Our target is a heavy-metal-associated (HMA) domain protein from cassava, Manihot esculenta. The site is a helical face and a neighbouring strand, and the binder is a nanobody, numbered sequentially along its chain.

Here is the target sequence: MTKKKMVIKVFMNGNSKTRSKALQIAVTTNGVQSAALGEKDKDQLEVVGEGVDAVKLIASLRKKLAKWPCLTYILPKTQVHAELLNMKDVEEKK

And here is the starting nanobody: EVQLLESGGGLVQPGGSLRLSCAASGRTSNIYAMAWFRQAPGKERELVSEIFYDGATAYADSVKGRFTISRDNSKNTLYLQMNSLKPEDTAVYYCNAIQYGDDYWRPYWGQGTLVTVSS

Predicted starting complex, target first:
């Protein structure tokens, strides 16, 4: 298994609860071993894991962040934008 | 490091009840949330219920009104009371804990306990 680091841009509009939810979604995604906010850009998620399906992770972020805690909005324009910025292999020790 | 040990799974008839337990041990400080997930054969693992550090709870739509999550902080134990069980609830149930740190959040998972709902 190859360990990978992904950097995902997620527009969270400075909301600390949204940031916590994004981290929660990331770390509970299959294969994820850890996640953090970007040091300089808190609208970035740094996700490390093995066998992580990046497409499913991004889809989960888009879907779950749009609903939580935004269910009070009935507007169809409530959208959470998430996109993969970078994915790199992390060197694995034997 | 957090170790999670589930118990309470088994075979039950439709309409029956079960209570799952998850004992947490090790370095259990800084837990953001604990949760129950389940995975049925051939399906992706899905969130069933979660409880946050402040006591707030959330449930999947499919279990609302039937399942109740709770935590006994004095025993570091998470519970899931499952009532009105349906065959669709058949799955391996996993305990999850999310530990936050200065920079990195990390998940911990139990080994799972099997729940079978069958006539």
């Amino acid at each position: 298994m190859t360990k990978k680091k992904m950097v995902i841009k997620v527009f969270m509009n400075g909301n600390s609860k949204t940031r916590s939810k994004a981290l929660q979604i990331a770390v509970t995604t299959n294969g994820v071993q850890s996640a953090a906010l970007g040091e300089k850009d808190k609208d970035q998620l740094e996700v490390v894991g093995e066998g992580v399906d990046a497409v499913k992770l991004i889809a989960s972020l888009r879907k779950k962040l749009a609903k939580w805690p935004c269910l009070t909005y009935i507007l169809p324009k409530t959208q959470v934008h998430a996109e993969l910025l970078n994915m790199k292999d992390v060197e694995e020790k034997k | 490091e957090v170790q999670l040990l589930e118990s309470g799974g088994g075979l039950v008839q439709p309409g029956g009840s079960l209570r799952l337990s998850c004992a947490a041990s090790g370095r259990t400080s800084n837990i953001y949330a604990m949760a129950w997930f389940r995975q049925a054969p051939g399906k992706e693992r899905e969130l069933v219920s979660e409880i946050f550090y402040d006591g707030a709870t959330a449930y999947a739509d499919s279990v609302k009104g039937r399942f109740t999550i709770s935590r006994d902080n004095s025993k570091n134990t998470l519970y899931l009371q499952m009532n009105s069980l349906k065959p669709e609830d058949t799955a391996v149930y996993y305990c999850n804990a999310i530990q936050y740190g200065d920079d990195y959040w990390r998940p911990y998972w139990g080994q799972g306990t099997l729940v079978t709902v069958s006539s």

The target's helix presents Ser20, Lys21, Leu23, Gln24, Val27 and Thr28, its strand runs from Gln33 to Ala36, and its Lys56 sits on another helix. All the structures and effects we discuss are computed by a model, and none is measured. Each candidate is built on, and compared with, the best so far, which I call the working design.

We begin with F52Y+N96Q+R106Y. The binder's Phe52, in CDR2, rests against target Gln24 and Trp68. In CDR3, Asn96 grazes target Thr28 and Arg106 lies on target Ser34. This candidate is predicted to outperform the starting nanobody, and becomes the working design. Tyr52 now hydrogen-bonds to Gln24, Gln96 hydrogen-bonds to Thr28, and Tyr106 still covers Ser34, while the Trp68 contact and some packing on Thr28 are lost. The added hydroxyl and longer amide plausibly suit these polar helix residues, though we cannot apportion the credit.

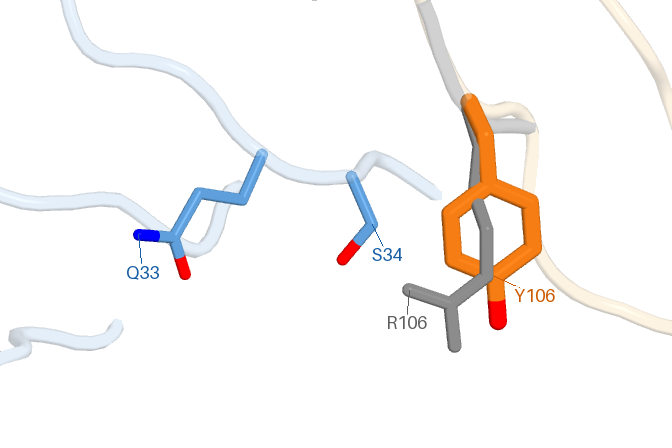
R106Y is shown beside target Gln33 and Ser34, with the old side chain gray, the new one orange and target residues blue. Here and below, any dashes link polar atoms that lie close in one sampled model; a bond that most other predictions lack is treated as absent in the text.

Next is I98P+Y106H+P107V, all in CDR3. Ile98 packs against target Gln24 and Val27, Tyr106 against Ser34, and Pro107 against Val27 and Gln33. The combination likely disfavors complex formation strongly, and the model finds no reliable arrangement. Removing one proline and introducing another may reshape the loop where it covers hydrophobic Val27.

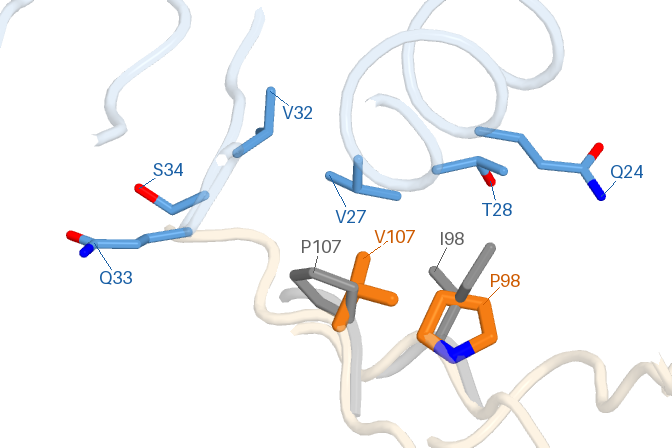
P107V and I98P are laid onto the earlier pose, near target Gln24, Val27 and Gln33.

Now consider A33H+Y52S+Y106H. The binder's Ala33, in CDR1, just brushes target Gln24, Tyr52 hydrogen-bonds to it, and Tyr106 lies on target Ser34. Predicted affinity falls far below the working design's, with no dependable docking. Serine may be too short to reach Gln24, and histidine at 33 may crowd it, but the effects are inseparable.

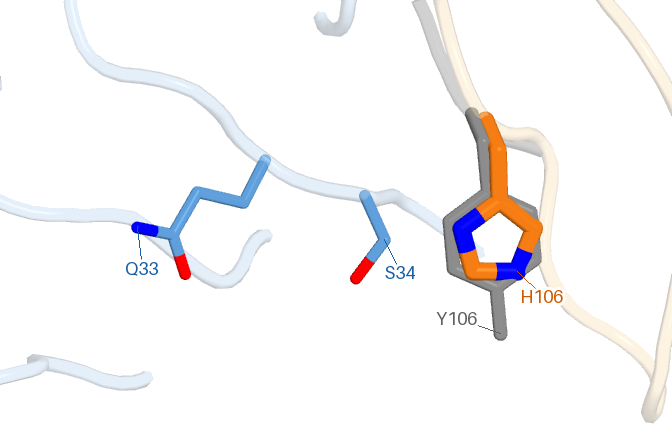
Y106H is shown with target Gln33 and Ser34.

Y32K replaces a CDR1 tyrosine that sits against target Ser20 and Gln24. For predicted binding, it is severely detrimental, and the complex becomes uncertain. Lysine gives up a flat packing surface and may put positive charge uncomfortably near target Lys21.

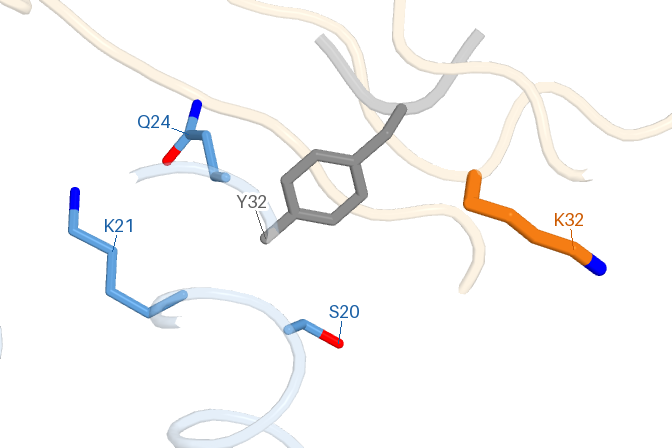
Y32K is shown with target Ser20, Lys21 and Gln24.

E50K+Y104E changes Glu50 in CDR2, which hydrogen-bonds to target Gln24, and Tyr104 in CDR3, which covers target Ala36. This binder is expected to underperform the working design by a wide margin, and cannot be placed with confidence. Lysine cannot accept a hydrogen bond as glutamate does, and a carboxylate is a poor cover for alanine's methyl group. Either could be responsible.

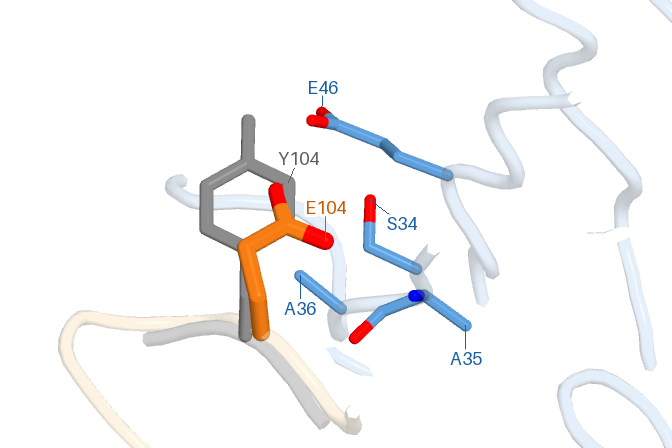
Y104E is laid onto the earlier pose, near target Ser34, Ala35, Ala36 and Glu46.

With Y100V+D103N we stay in CDR3. Tyr100 has no consistent target contact, and Asp103 skims target Ala35, Ala36 and Leu37. The pair likely favors complex formation, so we carry both forward. Val100 also stays clear of the target, Asn103 skims the two alanines, and binder Tyr32 loses its packing on target Gln24. These contacts do not explain the gain, although shedding a charge beside nonpolar residues might help.

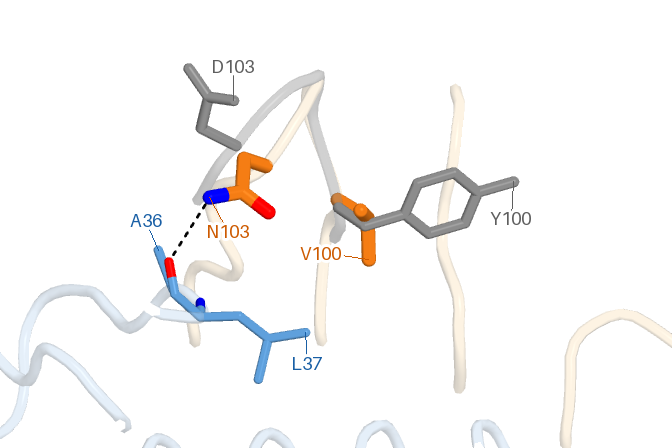
D103N and Y100V are shown with target Ala36 and Leu37.

N103G then removes that asparagine side chain, which only lightly meets target Ala35 and Ala36. Computed affinity improves over the working design, and the glycine is kept. The contacts are essentially unchanged, so any explanation is tentative. Glycine permits unusual backbone angles and may let the loop settle more easily against the target strand.

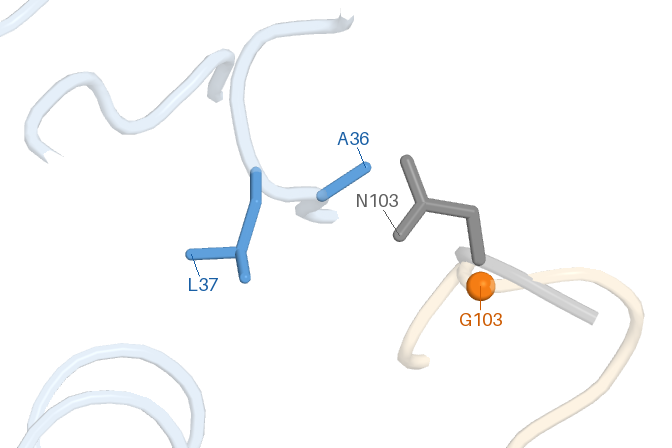
N103G is shown with target Ala36 and Leu37.

Y52F+A58D takes us to CDR2, where Tyr52 hydrogen-bonds to target Gln24 and Ala58 makes no lasting contact. For modelled binding the pair is about neutral, and the working design stands. Phe52 only brushes Gln24, and Asp58 finds no steady partner. The tyrosine's hydrogen bond therefore seems dispensable, unless Asp58 somehow compensates.

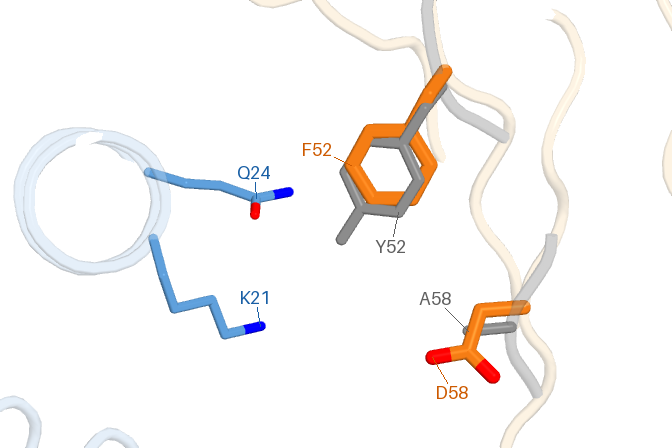
Y52F and A58D are shown with target Lys21 and Gln24.

Y52W+Y106F+P107D alters the binder's contacts with target Gln24, with Ser34, and with Val27 and Gln33, respectively. This candidate is predicted to bind far less well than the working design, and has no trustworthy structure. Aspartate would bring charge against hydrophobic Val27, though the bulkier tryptophan or the hydroxyl missing from 106 could also matter.

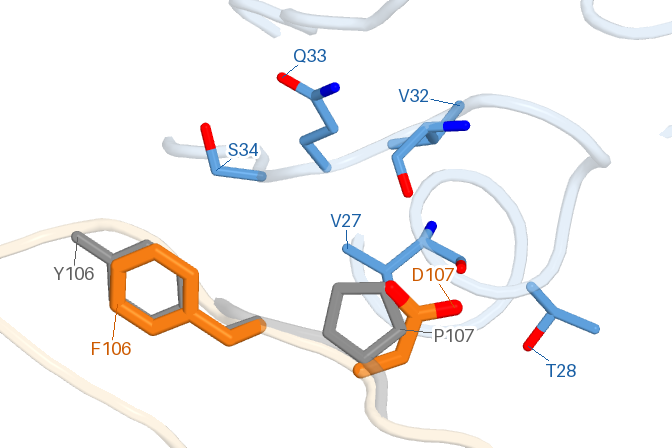
P107D and Y106F are laid onto the earlier pose, near target Val27, Gln33 and Ser34.

In Y52F+W105F, the Tyr52 bond to target Gln24 is again involved, along with CDR3's Trp105. That tryptophan packs against target Ser20, Leu23 and Gln24, and pairs its backbone with Ala35. The replacements likely disfavor complex formation. Phe52 grazes Gln24, while Phe105 keeps the backbone bond and packs on Leu23 and Val27, leaving Ser20 and Gln24. The salt bridge from binder Glu44 to target Lys56 also disappears. Since Y52F was tolerated earlier, I suspect the smaller ring at 105 covers too little of the helix.

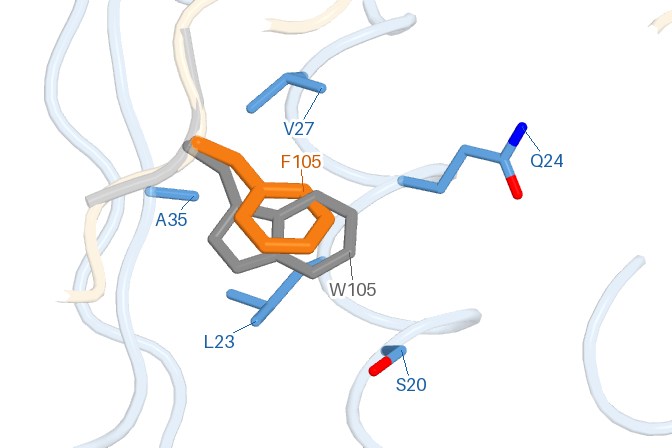
W105F is shown with target Ser20, Leu23, Gln24, Val27 and Ala35.

Q96A trims the binder glutamine that hydrogen-bonds to target Thr28. Expected affinity is greatly diminished, and the model loses confidence in the complex. Alanine can neither make that bond nor fill the space, so a polar side chain with enough reach appears important here.

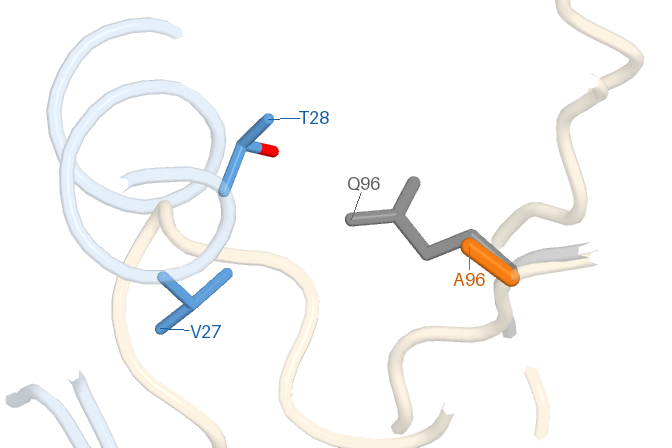
Q96A is laid onto the earlier pose, near target Val27 and Thr28.

Y52F+G103D+P107H touches three parts of the interface: Tyr52 at target Gln24, Gly103 near target Ala35 and Ala36, and Pro107 on target Val27 and Gln33. For predicted binding it is highly detrimental, leaving no credible arrangement. Earlier designs docked with Phe52 and Asp103, which points toward the bulky histidine without isolating it.

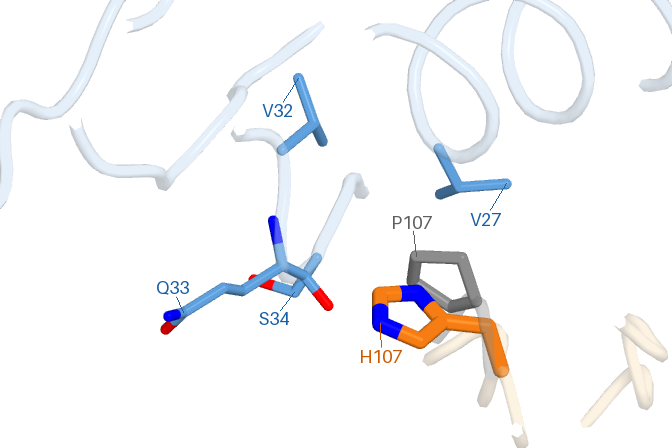
P107H is shown with target Val27, Val32, Gln33 and Ser34.

P107I changes only the proline that packs against target Val27 and Gln33. The binder carrying it is predicted to fall far short of the working design, with its placement unresolved. Isoleucine is hydrophobic too, so that property is apparently insufficient. Proline's compact ring and restrained backbone probably both count.

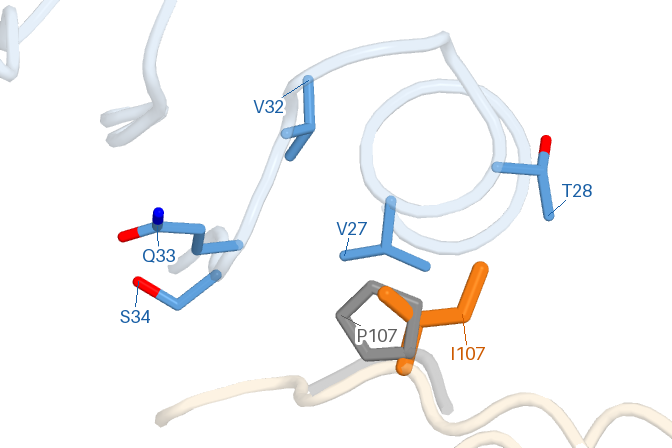
P107I is shown with target Val27, Thr28, Val32, Gln33 and Ser34.

Y52F+P107E replaces that same proline, together with the tyrosine bonded to target Gln24. The pair likely weighs heavily against complex formation, and no convincing docking emerges. Glutamate is the likelier cause, because it puts a flexible, charged chain where a rigid ring met target Val27.

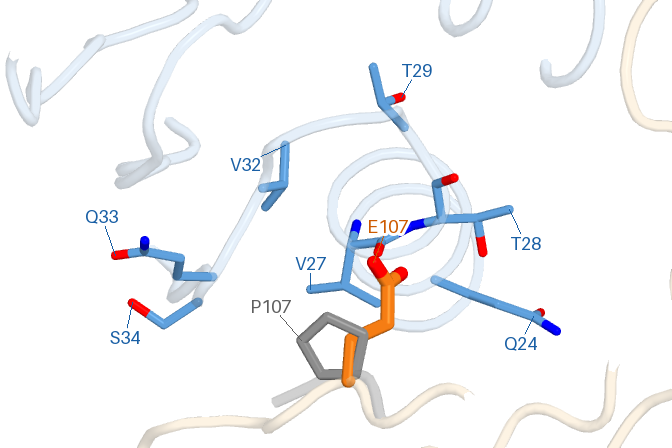
P107E is laid onto the earlier pose, near target Val27, Thr28 and Gln33.

G103N+P107T replaces the glycine skimming target Ala35 and Ala36 and the proline on target Val27 and Gln33. Computed affinity drops sharply. Yet Asn103 hydrogen-bonds to the backbone of target Leu37, and Thr107 packs on Val27 while bonding backbone to backbone with Gln33. The extra hydrogen bonds apparently cannot repay a loss, perhaps of the loop shape that glycine and proline support.

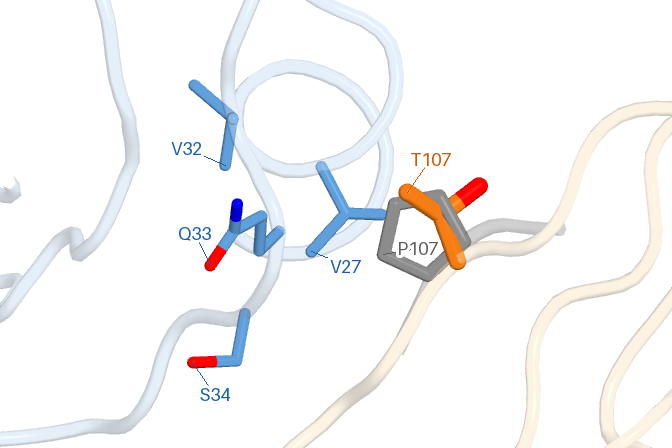
P107T is shown with target Val27, Val32, Gln33 and Ser34.

Q96N+G103D+P107A changes those two loop residues and the glutamine bonded to target Thr28. For modelled binding, the set is very detrimental. Asn96 scarcely reaches Thr28, Asp103 skims the target alanines, and Ala107 keeps Val27 but loses Gln33. Binder Ile98 regains packing on Thr28, which seemingly cannot offset the lost hydrogen bond and proline ring.

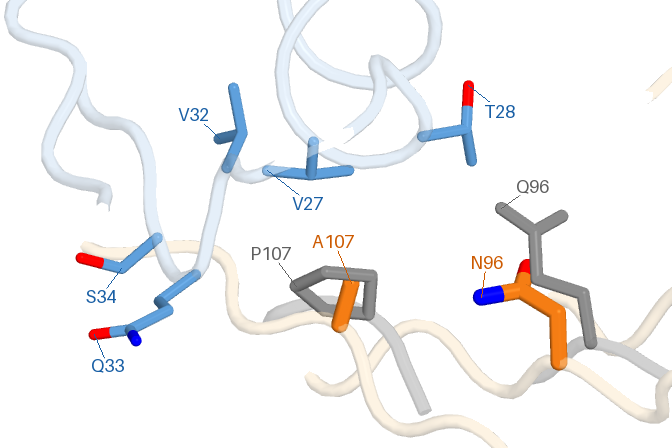
P107A and Q96N are shown with target Val27, Thr28, Gln33 and Ser34.

I98Y replaces the CDR3 isoleucine lying against target Gln24 and Val27. This candidate is expected to underperform the working design badly, and the model cannot settle on a complex. The position probably needs a compact aliphatic side chain, and tyrosine may be too large to fit against the helix.

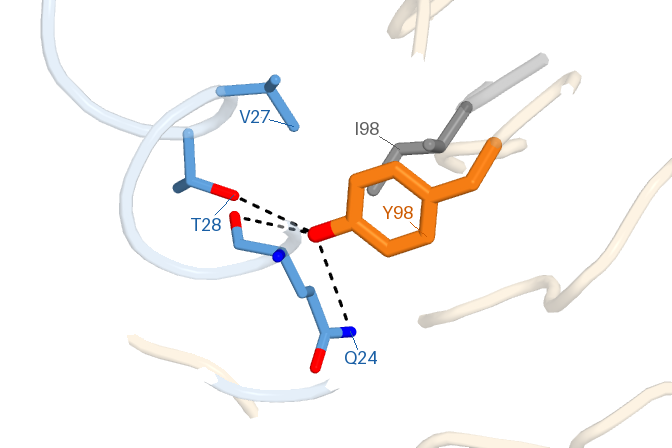
I98Y is shown with target Gln24, Val27 and Thr28.

In Q96Y+G103S+P107V, the binder's Gln96 starts out bonded to target Thr28, Gly103 near target Ala35 and Ala36, and Pro107 on target Val27 and Gln33. The combination likely disfavors complex formation strongly, with no reliable structure to inspect. Tyrosine may crowd Thr28 while serine and valine disturb the loop, but we cannot single one out.

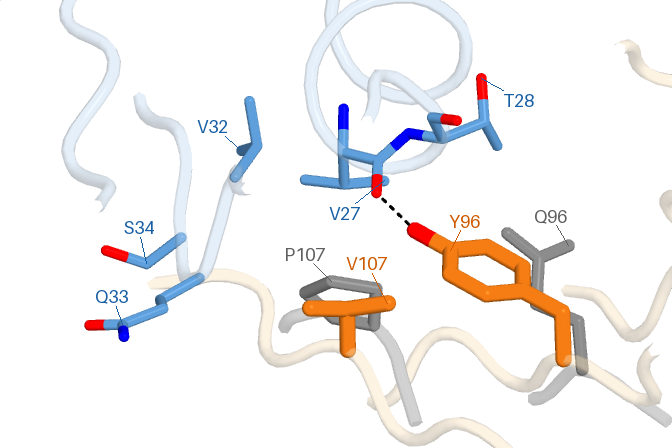
P107V and Q96Y are shown with target Val27, Thr28, Gln33 and Ser34.

The best design overall thus carries F52Y+N96Q+Y100V+D103G+R106Y. It has a confidently modelled interface and is predicted to bind far better than the starting nanobody.

Here is its sequence: EVQLLESGGGLVQPGGSLRLSCAASGRTSNIYAMAWFRQAPGKERELVSEIYYDGATAYADSVKGRFTISRDNSKNTLYLQMNSLKPEDTAVYYCQAIQVGDGYWYPYWGQGTLVTVSS

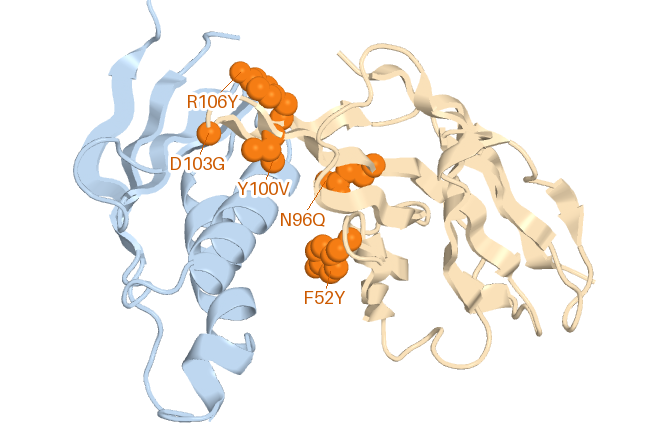
The final complex shows the target in pale blue, the binder in pale orange and the side chains that differ from the start as orange spheres.

So what does this target want? The predictions favor a CDR3 that spans its helix and strand. On the binder, that means compact, hydrophobic Ile98 and Pro107 over target Val27, and a long polar side chain, Gln96, reaching target Thr28. A large ring, Trp105, covers the helix around target Leu23 while its backbone pairs with Ala35. Binder Tyr104 and Tyr106 lie along the strand, though neither is tested alone, and glycine is preferred at 103.

Outside CDR3, the predictions favor binder Tyr32 against target Ser20, and retain Glu50 and an aromatic residue at 52 beside target Gln24, with the hydroxyl apparently optional. In the framework, Phe37 and Trp109 pack on target Thr28, Arg45 bonds to target Asn30, and Glu44 pairs with target Lys56, although none of these is varied.

The predictions argue against lysine at binder position 32, alanine at 96, a bulky ring at 98 and probably a smaller ring at 105. Above all, they favor keeping Pro107, since every candidate without it fares far worse, even when new hydrogen bonds form.